The target is the sulfur carrier protein ThiS from Alteromonadaceae.

Target sequence: MLKQYRGNTMNILCNGDKLTLPEGSLLADAISDYLQQTPSVAVAVNQTIIPASQWQHYKLQPDDAVELFTLVAGG

Starting nanobody binder: QLQLVESGGGLVQAGGSLRLSCTASGSYNNMGWFRQGPGKEREFVASIFRPSGRTYYVDSVKGRFTISRDNAKNTLYLQMNSLKSEDTAVYYCAAATLAGGTYYNHWGKGTRVTVSS

Modelled complex:
Amino acid sequence: MLKQYRGNTMNILCNGDKLTLPEGSLLADAISDYLQQTPSVAVAVNQTIIPASQWQHYKLQPDDAVELFTLVAGG
Amino acid sequence: QLQLVESGGGLVQAGGSLRLSCTASGSYNNMGWFRQGPGKEREFVASIFRPSGRTYYVDSVKGRFTISRDNAKNTLYLQMNSLKSEDTAVYYCAAATLAGGTYYNHWGKGTRVTVSS
């Protein structure tokens, strides 16, 4: 496979969709546009819930499976 | 409709500089530049994330290109210094949205950069 001039990118899964991100992208950066439209979510990476306080420190790896869940209003 | 409009491309001598601009009709946290040289696949060049301000570059442009944005003008920039003939390409502004099979799924029409010796 080509390794030059393709850039330093990786693929992750987000709610089942493949996303291409720069290598070393943080979880907070990867989901920031989603949060702009749906601000109350829980986030799991590889089926482990990641607390919001950790999103800006969590470094994603290739093929990570990210899932975002809408938090239930009214509680 | 979302629109991304690039400008600033042109013909430049090797070693020269250009600054590309991209004006967006909406606000996106994840924006970047890609390029496509003759007969090549589109490749990642640089990206900038909000609110962190974190930037990423392909190795071949590190130290020569600088991505930045002006949030008040909703404009993304790529400062390209020390240009080389291999930088010749159509440069595309790109923005990410939430869903779809491709993270960068909004694209401008591109601006052509030709670097001559």
């Amino acid at each position: 496979m080509l390794k030059q001039y393709r850039g330093n990118t990786m693929n992750i899964l987000c709610n089942g969709d493949k996303l291409t991100l720069p290598e070393g992208s943080l979880l907070a950066d990867a989901i920031s546009d989603y949060l702009q439209q749906t601000p109350s979510v829980a986030v799991a990476v590889n089926q482990t819930i990641i607390p919001a306080s950790q999103w800006q420190h969590y470094k994603l790896q290739p093929d990570d499976a990210v899932e975002l869940f809408t938090l239930v209003a009214g509680g | 409709q979302l629109q991304l409009v690039e400008s600033g491309g042109g013909l430049v001598q090797a070693g020269g500089s250009l600054r590309l601009s991209c004006t967006a009709s909406g606000s996106y946290n994840n924006m970047g530049w890609f390029r496509q040289g003759p007969g090549k696949e589109r490749e990642f060049v640089a990206s900038i994330f909000r609110p962190s301000g974190r930037t990423y570059y392909v190795d071949s442009v590190k130290g020569r290109f600088t991505i930045s944005r002006d949030n008040a003008k909703n404009t993304l920039y790529l400062q390209m210094n020390s240009l080389k003939s291999e930088d010749t390409a159509v440069y595309y502004c790109a923005a990410a949205t939430l869903a779809g099979g491709t993270y960068y799924n909004h694209w401008g029409k591109g601006t052509r950069v030709t670097v001559s010796s």

Every structure and every change in binding described here is a computed prediction, not a measurement.

The binder's Asn30 only grazes target Asp29, Ser32 and Asp33. What does Asn30Leu do?

Predicted affinity decreases, and the starting design remains the incumbent, the best so far. The variant has no reliably modelled binding position, so contacts cannot explain the loss.

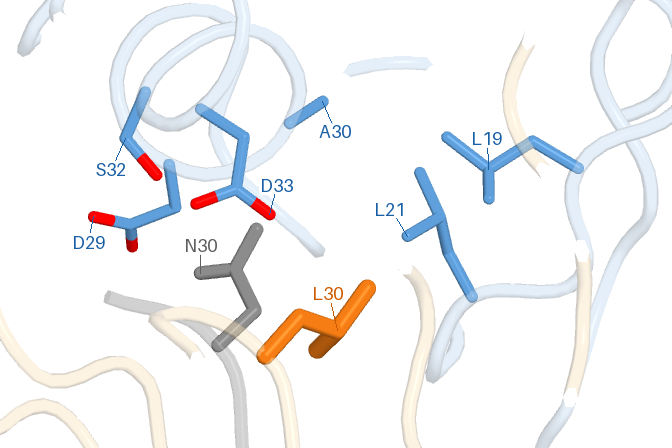
Asn30Leu near target Asp29, Ser32 and Asp33, with the old side chain gray, the new one orange and target residues blue. Each close-up shows one of several predicted models, with close polar atoms joined by dashes; only those that persist from model to model count as bonds in the text.

How does Phe49Asp fare, replacing a binder ring that rests against target Pro22 and Asp29?

The calculation disfavors it and finds no dependable pose. Aspartate probably gives up the ring's packing while bringing a negative charge close to the target's Asp29.

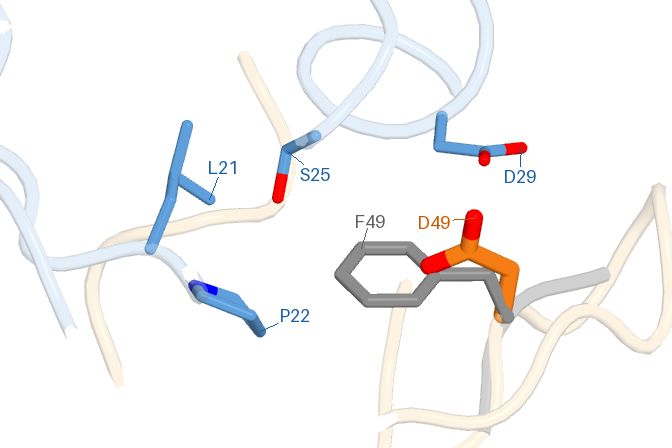
Phe49Asp, overlaid on the earlier pose, beside target Pro22 and Asp29.

Binder Tyr104 just brushes target Thr20. Does Tyr104Gln matter?

Yes, predicted affinity decreases. No trustworthy complex emerges, and so faint an original contact does little to explain why.

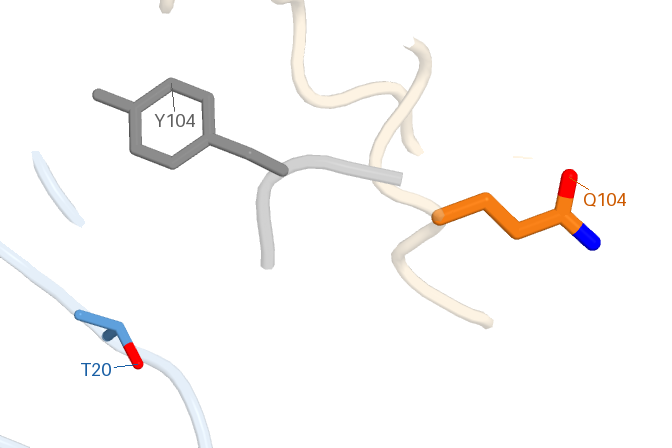
Tyr104Gln, overlaid on the earlier pose, beside target Thr20.

What if Asn30Tyr, at that lightly touching position, is paired with Arg54Val, where the arginine lies against target Leu26 and forms a salt bridge with target Asp29?

The pair is disfavored, and its placement is uncertain. Losing the salt bridge is a plausible cause, though the round does not separate the edits.

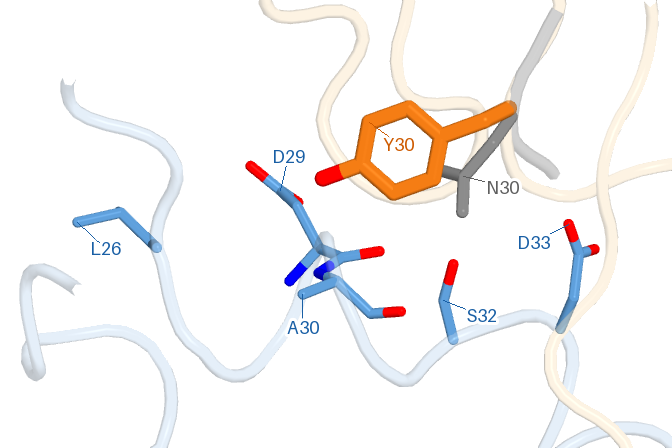
Asn30Tyr, overlaid on the earlier pose, near target Asp29, Ser32 and Asp33.

Like Asn30, the binder's Ala96 scarcely reaches target Asp33. What follows from Asn30Lys with Ala96Gln?

Predicted affinity is essentially unchanged, so the incumbent stays. Lys30 remains marginal, Gln96 settles against target Leu19, and binder Arg50 loses its backbone hydrogen bond to target Ser32. Gain and loss may cancel.

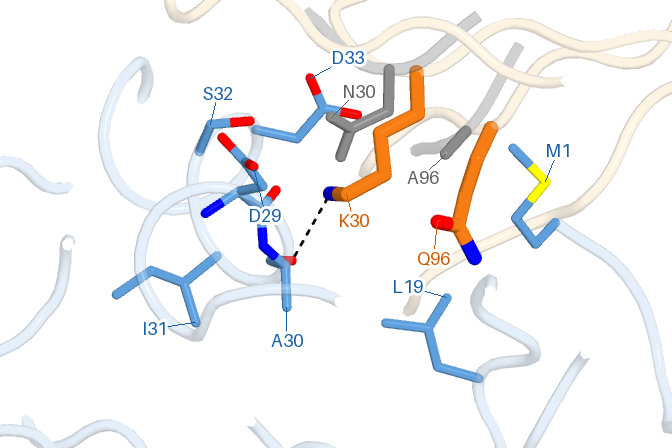
Asn30Lys and Ala96Gln with target Leu19, Asp29, Ser32 and Asp33.

In the binder, Phe49 lies against target Pro22 and Asp29, Pro51 has no steady partner, Thr102 skims target Lys18, and Tyr103 covers target Leu19 and Leu21 while hydrogen bonding to the backbone of target Ala30. How do Phe49Tyr, Pro51Arg, Thr102Lys and Tyr103Phe fare together?

Predicted affinity increases, and all four edits enter the incumbent. Tyr49 keeps the ring's contacts and adds a hydrogen bond to target Ser25, while Arg51 reaches target Ser32 and Gln36. Lys102 stays peripheral, and Phe103 shifts to target Lys18. Binder Arg42 gains a backbone hydrogen bond with target Arg6, while binder Arg50 loses its bond to target Ser32. The new contacts at 49 and 51 may drive the gain, but no edit is isolated here.

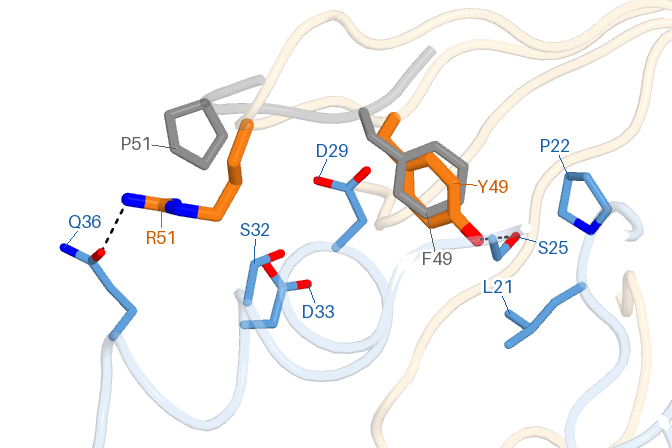
Phe49Tyr and Pro51Arg with target Pro22, Ser25, Ser32 and Gln36.

Binder Tyr56 lies across target Pro22, Gly24 and Ser25, and binder Tyr104 now leans on target Thr20. What comes of Tyr56Leu with Tyr104Asp?

The calculation strongly disfavors them and cannot place the binder with confidence. Removing two broad rings probably costs packing, in unknown shares.

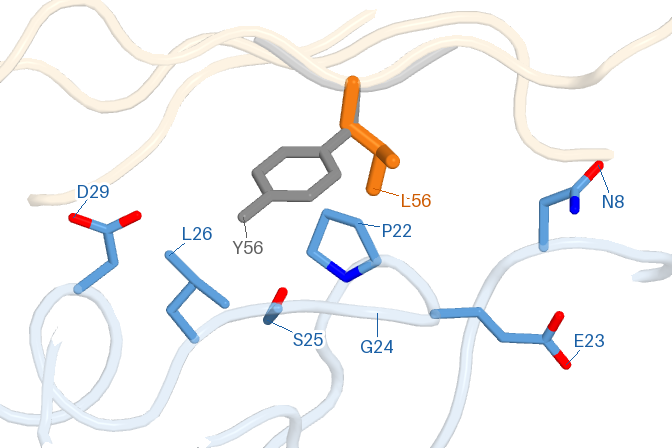
Tyr56Leu, overlaid on the earlier pose, beside target Pro22, Gly24 and Ser25.

Suppose those tyrosines grow instead, through Tyr56Trp and Tyr104Trp, alongside Ser47Met and Phe103Tyr. With Ser47 grazing target Pro22 and Phe103 against target Lys18, what happens?

Predicted affinity decreases sharply, with no reliable pose. All four edits add bulk, so crowding is a reasonable guess.

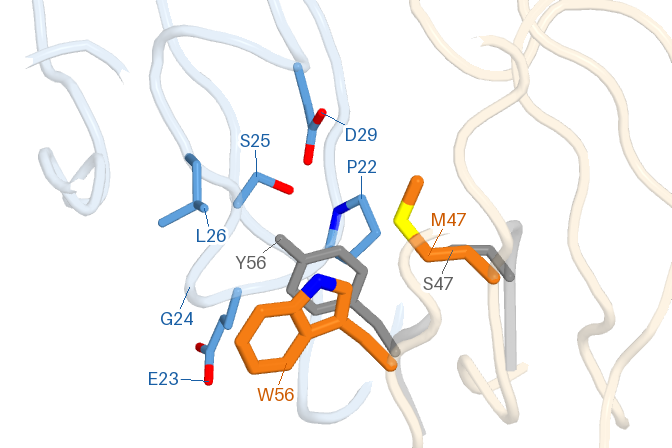
Tyr56Trp and Ser47Met, overlaid on the earlier pose, near target Pro22, Gly24 and Ser25.

The next round combines Asn30Tyr, Arg51Pro, Lys102Arg and Tyr104Ser. Asn30 now brushes target Pro22, Arg51 meets target Ser32 and Gln36, Lys102 skims target Lys18 and Leu19, and Tyr104 rests on target Thr20. Which way does the prediction move?

The combination is heavily disfavored, and its new contacts are unresolved. Giving up the packing of Arg51 and Tyr104 may contribute.

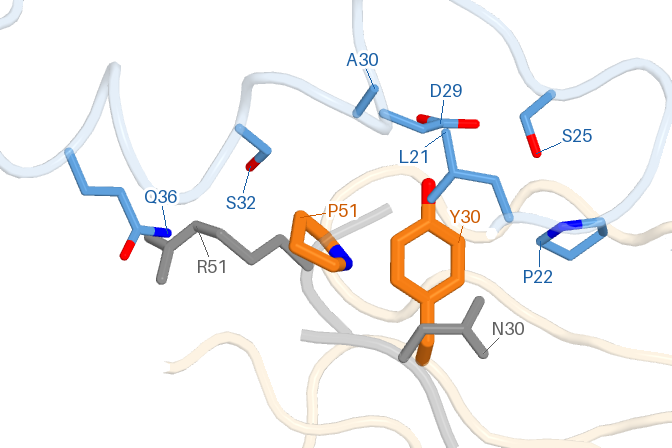
Arg51Pro and Asn30Tyr near target Pro22, Ser32 and Gln36.

What about Ser47Leu, at the edge of target Pro22, with Arg51Ser, which shortens the side chain touching target Ser32 and Gln36?

There is a large decrease in predicted affinity, and no convincing complex. Serine probably lacks arginine's reach, and leucine may crowd position 47.

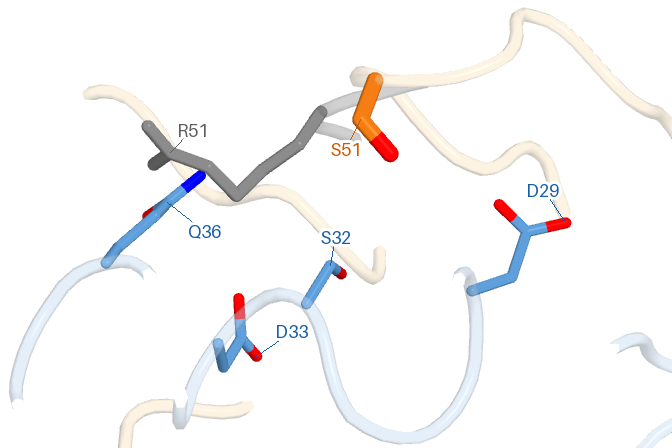
Arg51Ser beside target Ser32 and Gln36.

Binder Tyr49 contacts target Pro22, Ser25 and Asp29, hydrogen bonding to the serine. How is Tyr49Ala received?

It is strongly disfavored, leaving the binder without a settled position. Together with Phe49Asp, this single edit suggests that the site needs an aromatic ring to fill it.

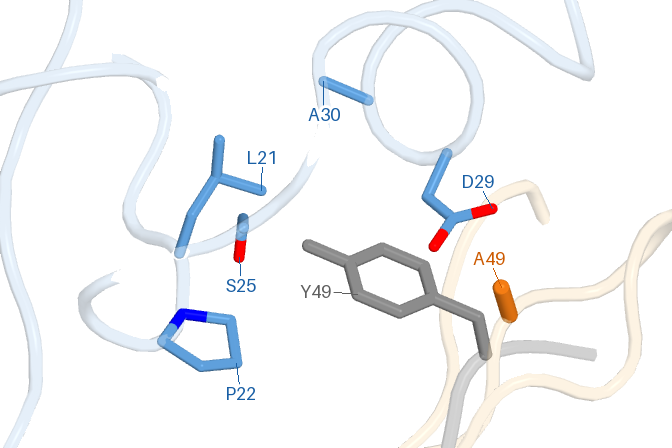
Tyr49Ala beside target Pro22, Ser25 and Asp29.

Binder Ser52 hydrogen bonds to target Asp29. What results when Ser52Asn joins Arg51Ser, Tyr56Phe and Lys102Glu, at positions next to target Gln36, Pro22 and Lys18 respectively?

Predicted affinity decreases greatly, and the pose is doubtful. Removing two positive charges and adding a negative one may suit this acidic surface poorly, though any of the edits could be responsible.

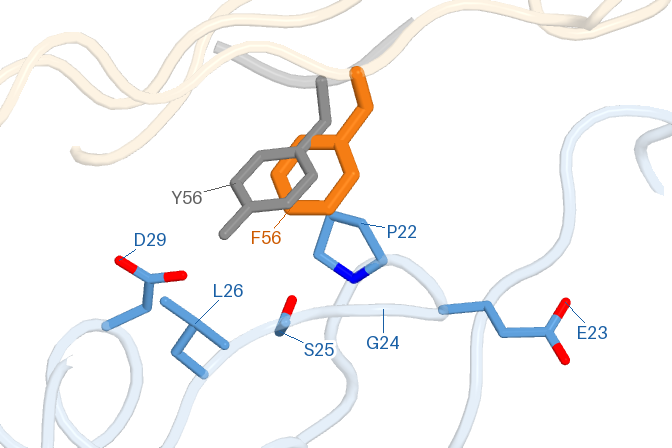
Tyr56Phe beside target Pro22, Gly24 and Ser25.

Binder Asn29 sits against target Asp33. How does Asn29Pro do with Arg51Glu, beside target Ser32 and Gln36, plus Tyr49Phe and Tyr56Phe, both against target Pro22 and Ser25?

The calculation disfavors the set by a wide margin and offers no dependable pose. Phe49 cannot hydrogen bond to target Ser25, proline restricts the backbone, and Glu51 may repel the target's aspartates. These explanations cannot be separated.

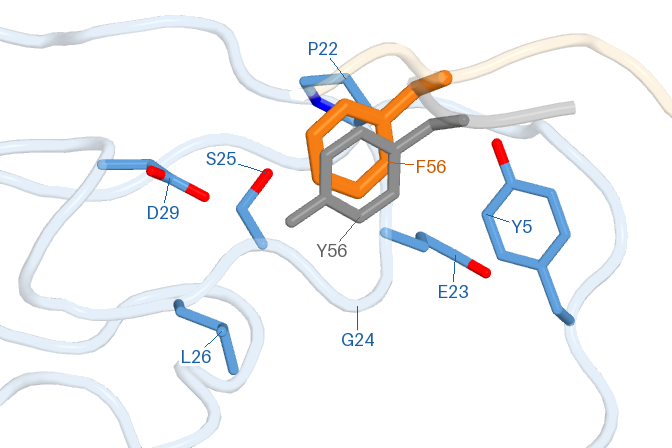
Tyr56Phe with target Tyr5, Pro22, Gly24 and Ser25.

What does Arg51Gly do alone, removing the side chain that meets target Ser32 and Gln36?

Predicted affinity decreases. Gly51 makes no lasting contact, and packing is lost between binder Tyr49 and target Ser25 and between binder Arg42 and target Tyr5, although binder Phe103 picks up target Pro22. Arginine therefore seems useful in itself, through its reach or by keeping the loop less flexible.

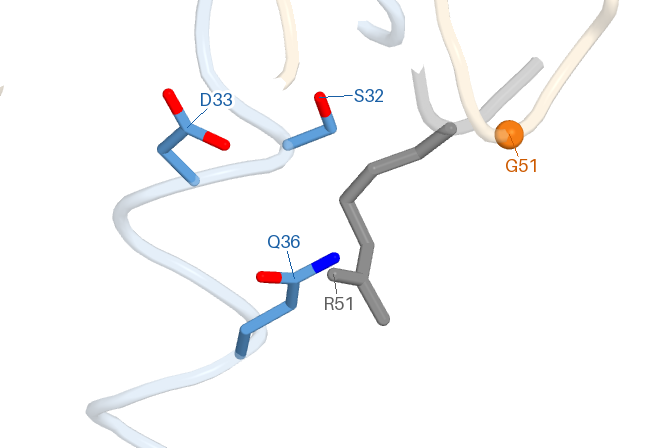
Arg51Gly near target Ser32, Asp33 and Gln36.

In the incumbent, Ala96 has no steady contact with the target. What is the effect of Ala96Leu?

Predicted affinity increases greatly, and the edit is carried forward. Leu96 only grazes target Leu19 and Leu21, but other contacts appear: binder Asn29 hydrogen bonds to the backbone of target Asp33, binder Leu98 meets target Tyr34, and binder Lys102 forms a salt bridge with target Asp17. Binder Arg42 loses its backbone bond to target Arg6. Leucine may act indirectly, seating its loop better against a hydrophobic patch.

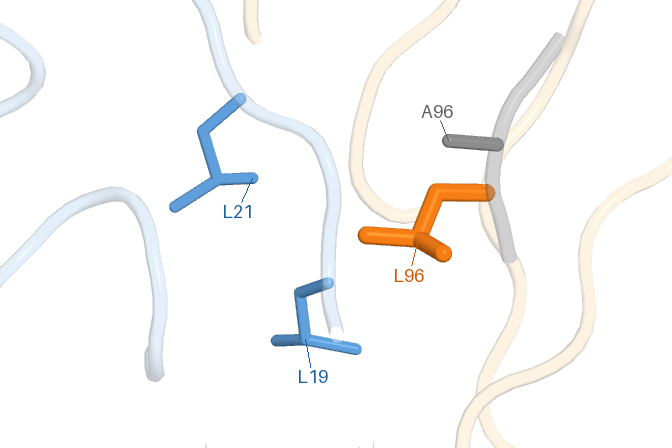
Ala96Leu beside target Leu19 and Leu21.

Binder Arg50 now forms a salt bridge with target Asp33. Where does Arg50Gly lead?

It is strongly disfavored. Gly50 has no steady partner, and binder Asn29 loses its hydrogen bonds to target Ser32 and Asp33. Binder Arg51 gains contacts with both, apparently without compensating. Arg50 probably supports the neighboring hydrogen bonds as well as pairing charges.

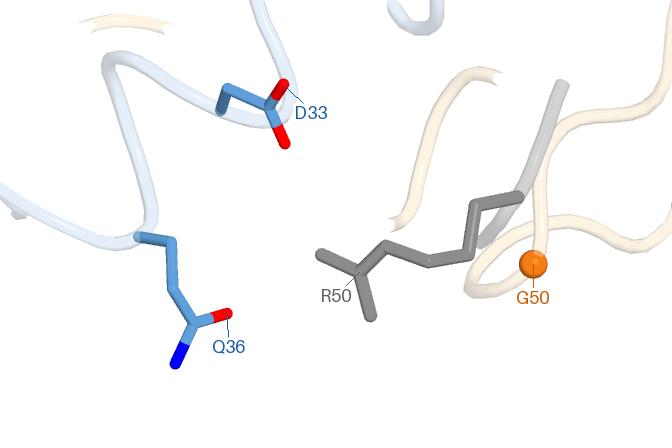
Arg50Gly near target Asp33 and Gln36.

Binder Asn30 now skims target Leu21, while binder Leu98 lies against target Asp33, Tyr34 and Gln37. How do Asn30Leu and Leu98Thr fare together?

The calculation favors them, making this the incumbent. Leu30 lightly touches target Leu21 and Pro22, and Thr98 keeps the same partners while adding a backbone hydrogen bond to target Gln37. Binder Asn29 loses its bond to the backbone of target Asp33, and binder Phe44 and Tyr56 lose some packing. These mixed changes do not show which edit helps.

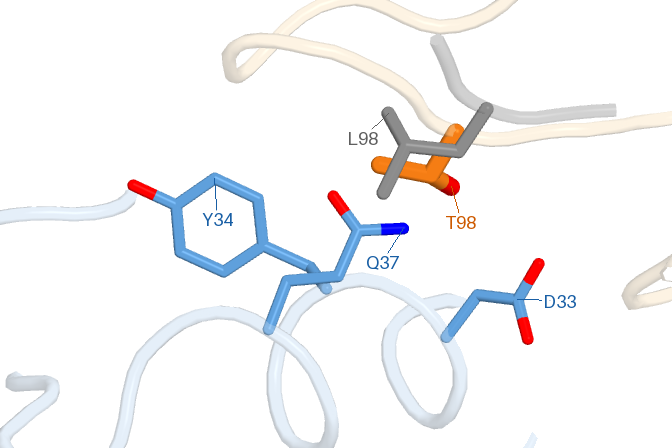
Leu98Thr beside target Asp33, Tyr34 and Gln37.

What if Leu30 stays while Thr98Leu replaces the threonine that touches target Asp33 and Tyr34 and bonds to target Gln37?

Predicted affinity holds about level, and the incumbent keeps Thr98. Leu98 packs similarly without the hydrogen bond, and binder Asn29 loses a bond to the backbone of target Asp29. This points to Leu30 as the likelier source of the previous gain. Asn30Leu is disfavored in the starting design, so its value seems to depend on context, perhaps because it now faces target Leu21 instead of polar helix residues.

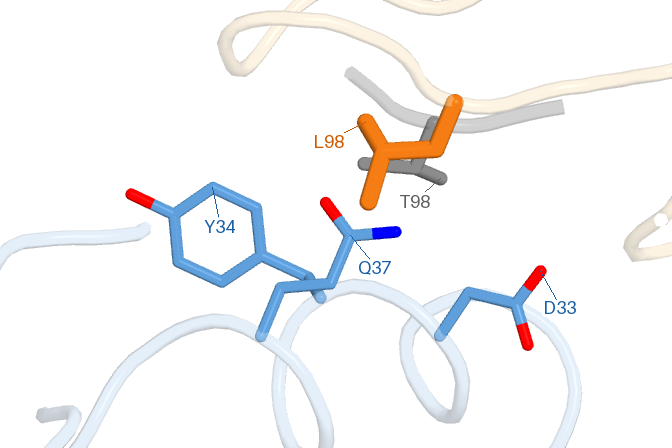
Thr98Leu beside target Asp33, Tyr34 and Gln37.

The best design overall carries Asn30Leu, Phe49Tyr, Pro51Arg, Ala96Leu, Leu98Thr, Thr102Lys and Tyr103Phe. Its predicted affinity is far above that of the start, and its interface is modelled with confidence.

Final sequence: QLQLVESGGGLVQAGGSLRLSCTASGSYNLMGWFRQGPGKEREFVASIYRRSGRTYYVDSVKGRFTISRDNAKNTLYLQMNSLKSEDTAVYYCAALTTAGGKFYNHWGKGTRVTVSS

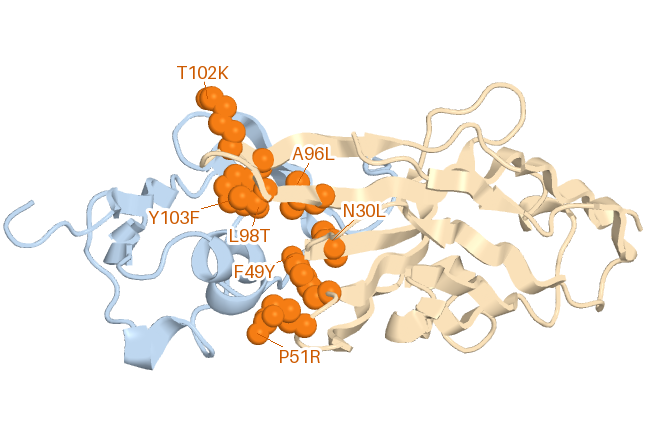
The final complex, with the target pale blue, the binder pale orange and side chains that differ from the start as orange spheres.

The predictions favor a binder that meets the target's acidic helix with positive charges and hydrogen bonds. Binder Arg50 and Arg54 pair with target Asp33 and Asp29 respectively, binder Arg51 reaches target Ser32 and Gln36, and the binder's small polar Asn29 and Ser52 supply hydrogen bonds. The target loop from Pro22 to Ser25 is best served by tyrosines at binder positions 49 and 56.

Nonpolar side chains are favored near target Leu19 and Leu21: leucine at binder position 96 and, with the earlier edits in place, at 30. In the final model, binder Phe103 lies against target Cys14, Leu19, Tyr34 and Leu68, and binder Lys102 pairs with target Asp17. Binder position 98 accepts threonine or leucine, while the unedited Glu43, Phe44 and Val58 hold the target's Arg6 to Thr9 stretch.

The calculations argue against removing the binder's ring at 49, stripping its arginines at 50 or 51, or exchanging Tyr104 for glutamine. Replacing Tyr56 and enlarging Ser47 also look unfavorable, though that evidence comes only from combined edits.